# Designing a minibinder against a DUF2591 domain-containing protein

The target is a DUF2591 domain-containing protein from Chelatococcus reniformis.

Target sequence: MTSDPQALRATVEASRGPLDDETLGRVICAIMGVEFSRAPAWGSDKQIAVYGQHDSTPVWHGPRHLAPDVSIDAAVGLVERGRPGWRWVVDSDGMAALWSTDETGYAAGEEPCTSPALALIAALLRAKEAEHDA

Starting binder: QKIISPEDKKVLFKFKPMLMVIRAMGGEKMIEKRKKKVMELVPQYQEVAEKYGLDGKEEIEIVLKFLAQ

Structure prediction before any mutation:
Amino acid sequence: MTSDPQALRATVEASRGPLDDETLGRVICAIMGVEFSRAPAWGSDKQIAVYGQHDSTPVWHGPRHLAPDVSIDAAVGLVERGRPGWRWVVDSDGMAALWSTDETGYAAGEEPCTSPALALIAALLRAKEAEHDA
Amino acid sequence: QKIISPEDKKVLFKFKPMLMVIRAMGGEKMIEKRKKKVMELVPQYQEVAEKYGLDGKEEIEIVLKFLAQ
């Protein structure tokens, strides 16, 4: 069962801090266009790895405190990987917007988030929602 | 400022990201494509801002100057 990006975005926009690990895994897989099938794996030293179905290489890995739901740099990395060539803007009030270089695409979250990192994630999920409707 | 209703929040959060794109530059065609929708949002945003005591005057002016080009 694939995760519904609209439901994931609602969870992200309601969050008061970092996502729980399963939600983080579902979010990363949804943004990267791979199927989520298992909870993220933990290693030593607070490392976490997110896998898509049938993938032996993680779609994302690193220290939990540097994951996209905490780190702006990691969230921008997801924008660059999930929406190559799209532009982005984010503010300290937890709002973000994305638009394509040919300006035909646009996405923004519908609620302010508790951090810029979560705001970028919410905007990315909104972009995925638009793909499913097209 | 009291609790903002879900409907009024939708007005706020439709307008603010469009303003952010205008300020970031490079979104000209996207905003032009949405000009009619943006112009519909201006009076809605103005009403919500007044209702909750928010200062939205400068933000509206930025949008109107951009669209008047």

All structures and binding outcomes here are computational predictions, and none has been measured.

## The binder's helices and the target's strands

The first candidate carries A24Q, and its predicted effect on affinity is strongly detrimental. In the starting binder, which is our template, A24 sits in helix 1 against target V89 and W99. With glutamine there, no reliable bound arrangement emerges. A longer, polar side chain probably fits poorly where a methyl group meets two hydrophobic residues.

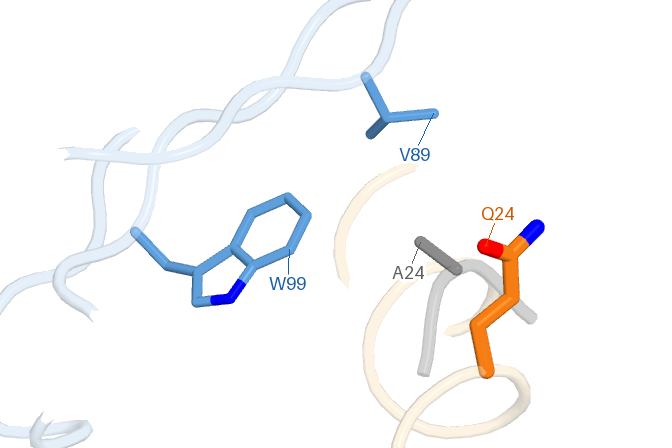
Binder change A24Q beside target V89 and W99, with the old side chain in gray, the new one in orange and target residues in blue. Dashes in these pictures mark polar contacts in a single prediction; the discussion ignores those that don't recur across predictions.

The predicted affinity conferred by M39R exceeds that of the template. Neither side chain at this helix 2 position keeps contact with the target. Elsewhere, binder E28 gains a salt bridge to target R87, and binder I31 settles against target E103. Binder F13 leaves target M95, and binder K29 loses its packing and backbone hydrogen bond with target E103. The benefit is presumably indirect, and M39R joins the template.

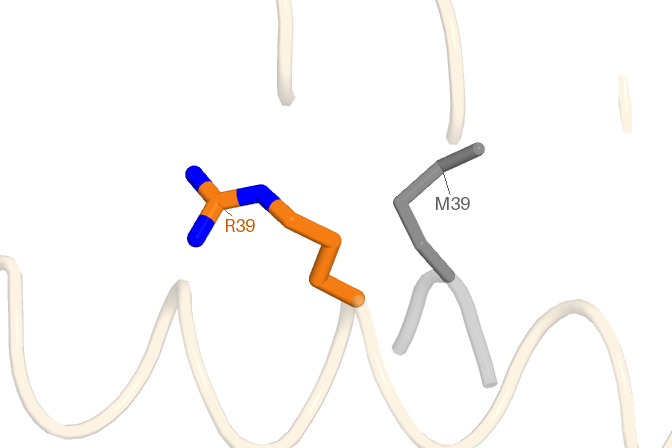
Binder change M39R, with no target residue near enough to draw.

At a glance, P17V seems to hurt predicted binding badly. Binder P17, in helix 1, rests on target M95 and A108, whereas the valine candidate cannot be placed on the target with confidence. Both residues are nonpolar, so proline's compact ring or its constraint on the backbone may be what matters.

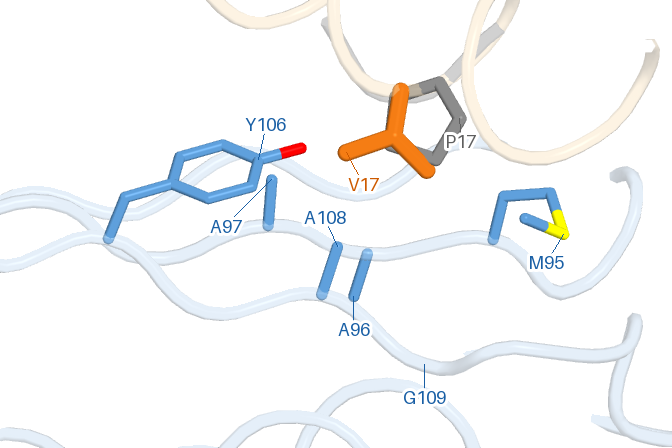
P17V laid onto the template's pose, near target M95, A97, Y106 and A108.

## Charged side chains and the binder's loop

Binding after R34M is predicted to be much weaker. Binder R34 reaches from helix 2 to lie against target Y106, and the methionine version yields no dependable complex. Arginine's flat, charged tip can pair with an aromatic ring and donate hydrogen bonds, so a long nonpolar chain may be an incomplete substitute.

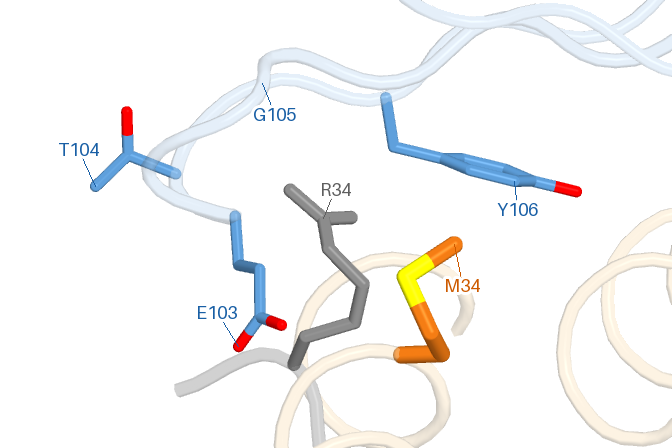
R34M beside target E103, T104, G105 and Y106.

Carrying K16G, the binder is expected to bind far worse than the template. Binder K16, in helix 1, forms salt bridges with target D91 and D93; after the change, the binder's placement is uncertain. Glycine removes the charge that complements this acidic pair and also tends to loosen helices. Either effect could contribute.

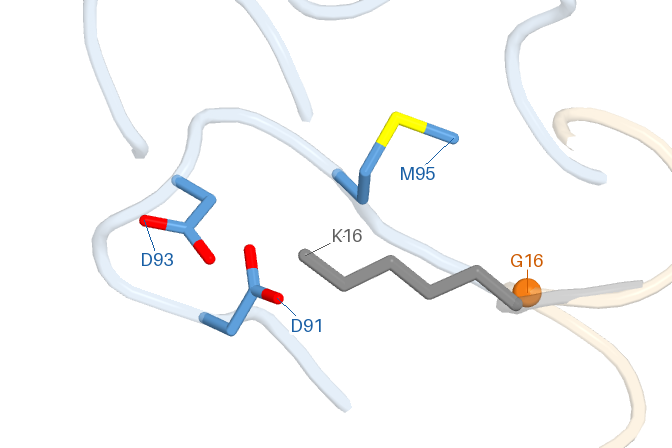
K16G laid onto the template's pose, near target D91, D93 and M95.

The computed effect of M25A on affinity is severely detrimental. Binder M25 lies in the loop between helices 1 and 2, touching target E103, and no convincing bound pose appears with alanine. The long side chain may support that contact, the shape of the loop, or both.

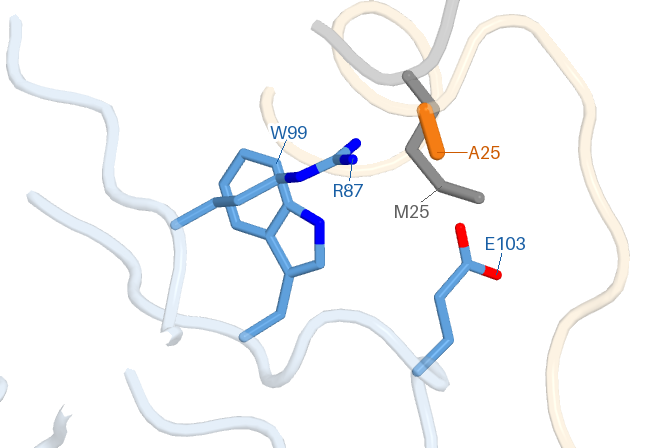
M25A with target R87, W99 and E103.

The modelled affinity conferred by K29V roughly equals that of the template. Near the start of helix 2, lysine and valine alike only graze target E103. Lysine's charge therefore seems to contribute little, despite the nearby acid. The template keeps K29.

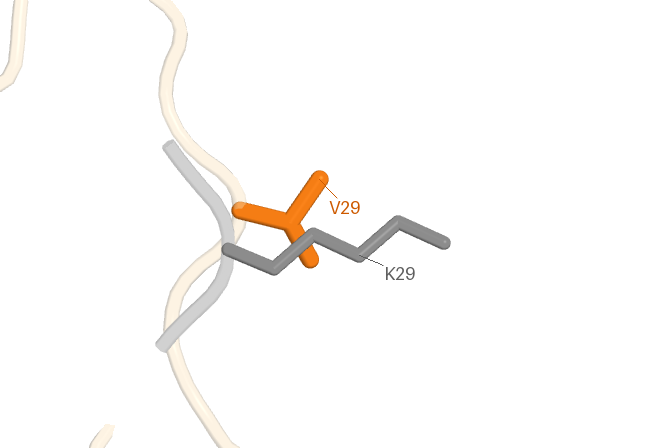
Binder change K29V, with no target residue within drawing range.

## Helix 1 near target Y106 and A108

In brief, P17A seems to hurt predicted binding. Where proline sits firmly on target M95 and A108, alanine merely brushes those residues and target A97 and Y106. Binder F13 picks up target M95 and G109, apparently without making up the difference. The penalty is milder than with valine, perhaps because a small residue underfills the site while a branched one distorts it.

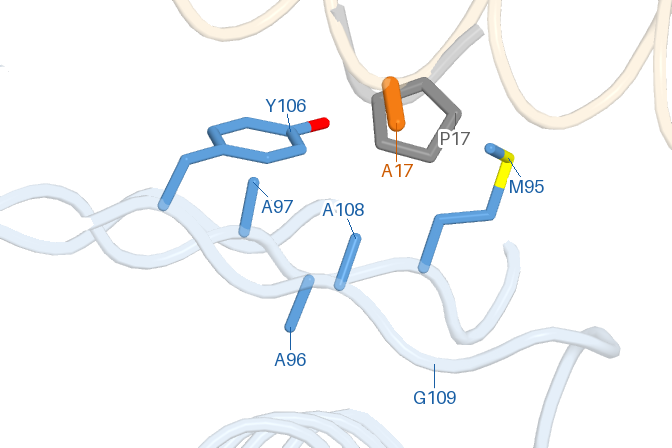
P17A among target M95, A97, Y106, A108 and G109.

Binding after M18I is predicted to be stronger. Binder M18, in helix 1, lies against target Y106, which isoleucine touches only lightly. Meanwhile, binder E28 gains a hydrogen bond and packing with target W99. The shorter hydrophobic side chain may let neighbouring parts of the interface settle better, even as its own contact lessens. The template now carries M18I+M39R.

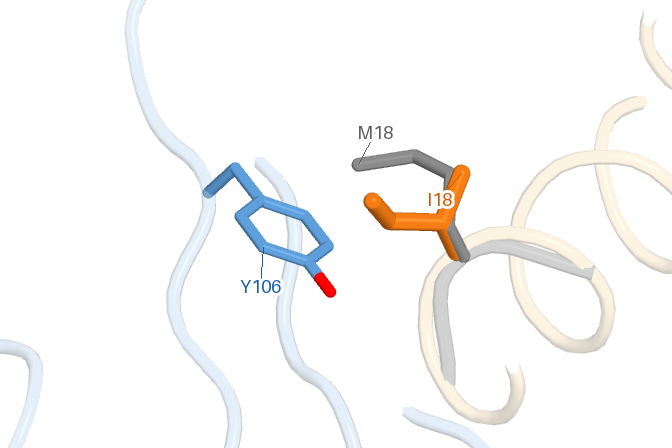
M18I next to target Y106.

Carrying P17V, this updated binder is expected to bind far worse than the template. Proline's contacts with target M95 and A108 again give way to an uncertain pose. Isoleucine at the adjacent position does not make valine acceptable.

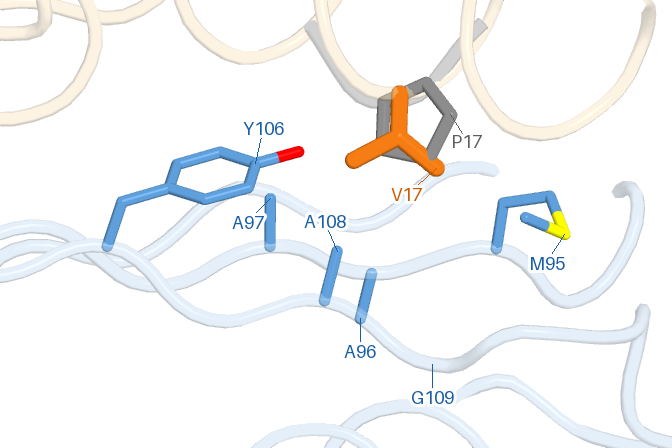
P17V laid onto the template's pose, with target M95, A97, Y106 and A108.

## Helix 2 and the target loop around E103

The predicted effect of K29F on affinity is strongly detrimental. In this template, binder K29 makes a backbone hydrogen bond with target E103, but the phenylalanine candidate finds no reliable placement. Since valine is tolerated in an earlier template, aromatic bulk is a likelier cause than lost charge.

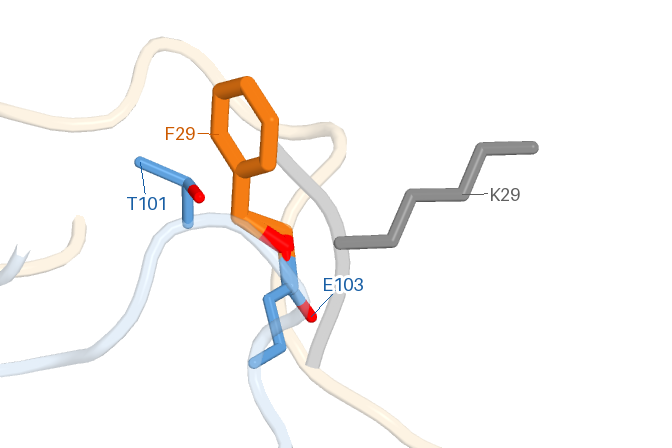
K29F near target T101 and E103.

The computed affinity conferred by I31N trails far behind that of the template. Binder I31, in helix 2, presses against target E103, whereas asparagine only skims target E103 and T104. Binder F13 also loses its contact with target E111. Glutamate has a nonpolar stem, which isoleucine probably covers better than a small polar amide does.

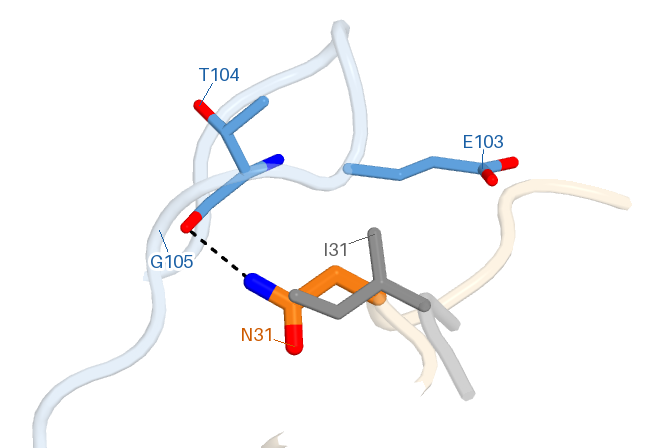
I31N with target E103, T104 and G105.

On a quick look, P43K seems to help predicted binding. Neither residue at this helix 2 position has a lasting target contact. Binder I18 and M30 now both lie against target Y106, while binder V21 leaves that ring and binder A24 and M25 leave target W99. Replacing a proline may relax the helix and shift the interface, though the contacts do not establish the cause. The template becomes M18I+M39R+P43K.

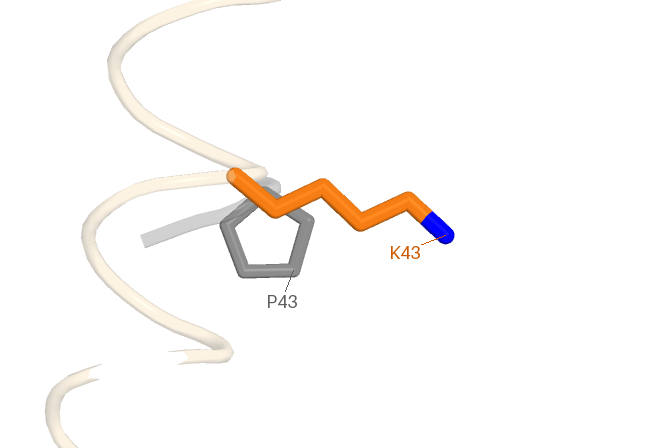
Binder change P43K, with no target residue close enough to show.

Binding after K29F on this template is predicted to be much weaker. Binder K29 now has no consistent target contact, while phenylalanine makes a backbone hydrogen bond with target E103 and leans on target Y106. However, binder M30 loses its own place on that tyrosine. The new ring may displace a more useful neighbour, so extra contacts at the changed position need not improve the whole interface.

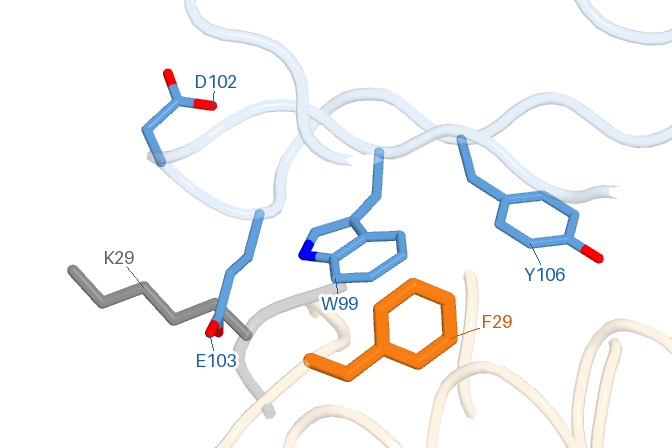
K29F with target W99, D102, E103 and Y106.

## Helix 1 and its turn into helix 2

Carrying M25A, the binder is expected to bind worse than the template. Here neither methionine nor alanine steadily touches the target, and binder M30 gains a contact with target W99. These contacts do not explain the loss. Because alanine is unfavorable whether or not M25 reaches the target, methionine may chiefly support the binder's own loop.

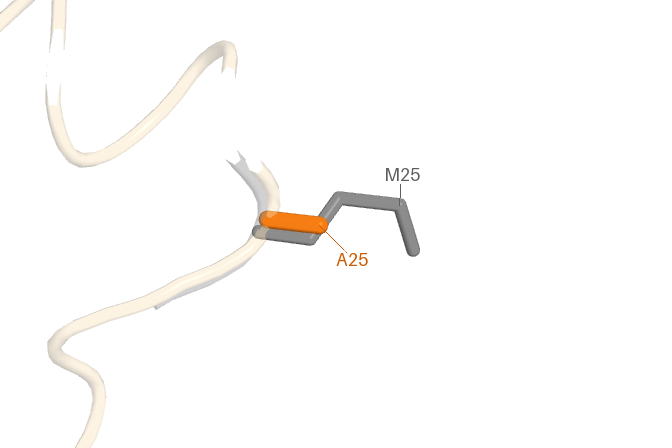
Binder change M25A, with no target residue near enough to draw.

The modelled effect of P17V on this template's affinity is severely detrimental. Valine meets target A97, W99 and Y106 instead of proline's partners, M95 and A108. Binder F13 gains target M95, but binder K16 loses its salt bridges to target D91 and D93, and binder M20 loses target V90. This suggests that proline holds helix 1 in the alignment its neighbours need.

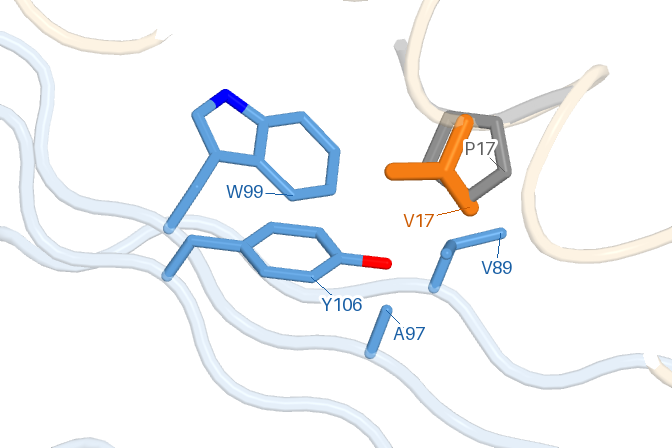
P17V with target V89, A97, W99 and Y106, the template laid onto the candidate's pose.

The predicted affinity conferred by M20L falls far short of the template's. Binder M20, in helix 1, spreads across target V89, V90, D91 and M95. Leucine keeps these partners except V90, a modest difference for so large a penalty. Methionine's flexible, unbranched chain probably follows the strand surface more closely than leucine's forked one can.

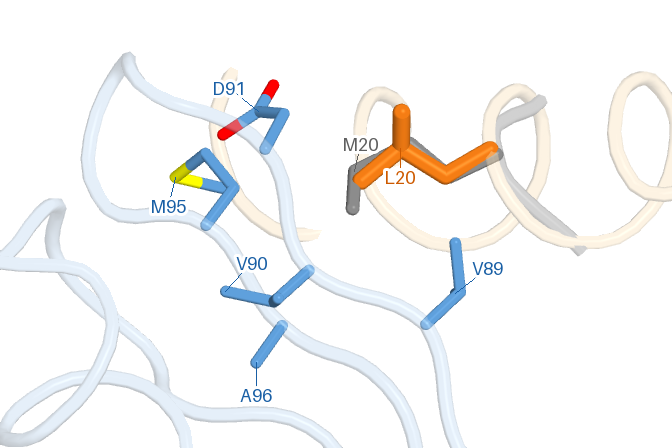
M20L against target V89, V90, D91, M95 and A96.

In short, K29P seems to hurt predicted binding greatly. Lysine has no stable target contact here, and proline only brushes target E103. Binder E28 gains a salt bridge to target R87, and binder I31 gains packing and a backbone hydrogen bond with target E103. Yet binder F13 loses target E110 and E111, and binder M30 loses target Y106. Proline's rigid backbone may reshape the start of helix 2 at the expense of more valuable contacts.

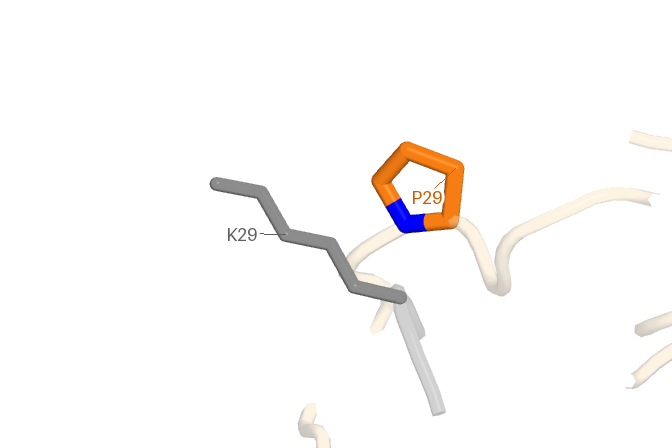
K29P, with the template laid onto the candidate's pose and no target residue close enough to draw.

## The interface as a whole

The best design carries M18I+M39R+P43K. It is predicted to bind far better than the starting binder, and its interface is modelled with confidence.

Final binder: QKIISPEDKKVLFKFKPILMVIRAMGGEKMIEKRKKKVRELVKQYQEVAEKYGLDGKEEIEIVLKFLAQ

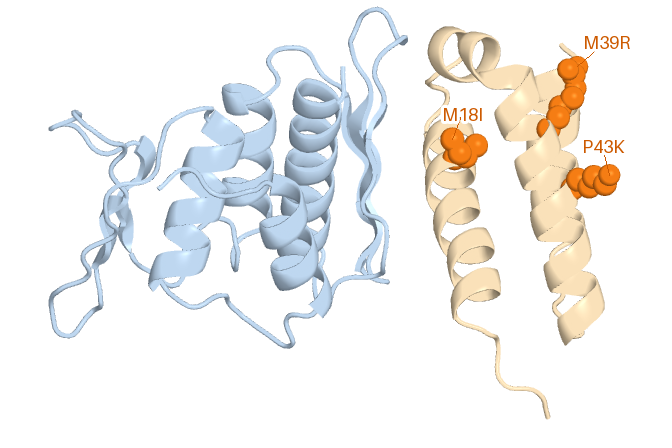
The final complex, with the target in pale blue, the binder in pale orange and the side chains that differ from the start as orange spheres.

The predictions favor a largely hydrophobic helix 1 laid across the target's strands, with a positive charge at binder K16 to meet target D91 and D93. Shape appears to matter as much as hydrophobicity. Proline is preferred at binder position 17, against target M95 and A108, and flexible methionine at position 20, across target V89, V90, D91 and M95. Isoleucine is preferred to methionine at position 18, beside target Y106. Binder F13 covers target E110, E111 and P112, and binder V21 meets target W99, although no candidate tests either position.

From helix 2, binder M30 also contacts target Y106, binder K33 rests on target T104, and binder R34 hydrogen-bonds to that threonine's backbone. Of these, only position 34 is varied, and arginine is strongly favored over methionine. Away from the contact surface, the predictions favor arginine at binder position 39, lysine at 43 and methionine at 25, probably through effects on the binder's own structure.

The changes to avoid, on these predictions, are glycine at binder position 16, valine or alanine at 17, leucine at 20, glutamine in place of the small A24, alanine at 25 and asparagine in place of the hydrophobic I31. Position 29 accepts valine in the template where it is tried, but neither a bulky phenylalanine nor a rigid proline. Overall, the predictions favor a binder that stays aligned with the target's acidic pair while fitting closely against its strands and Y106.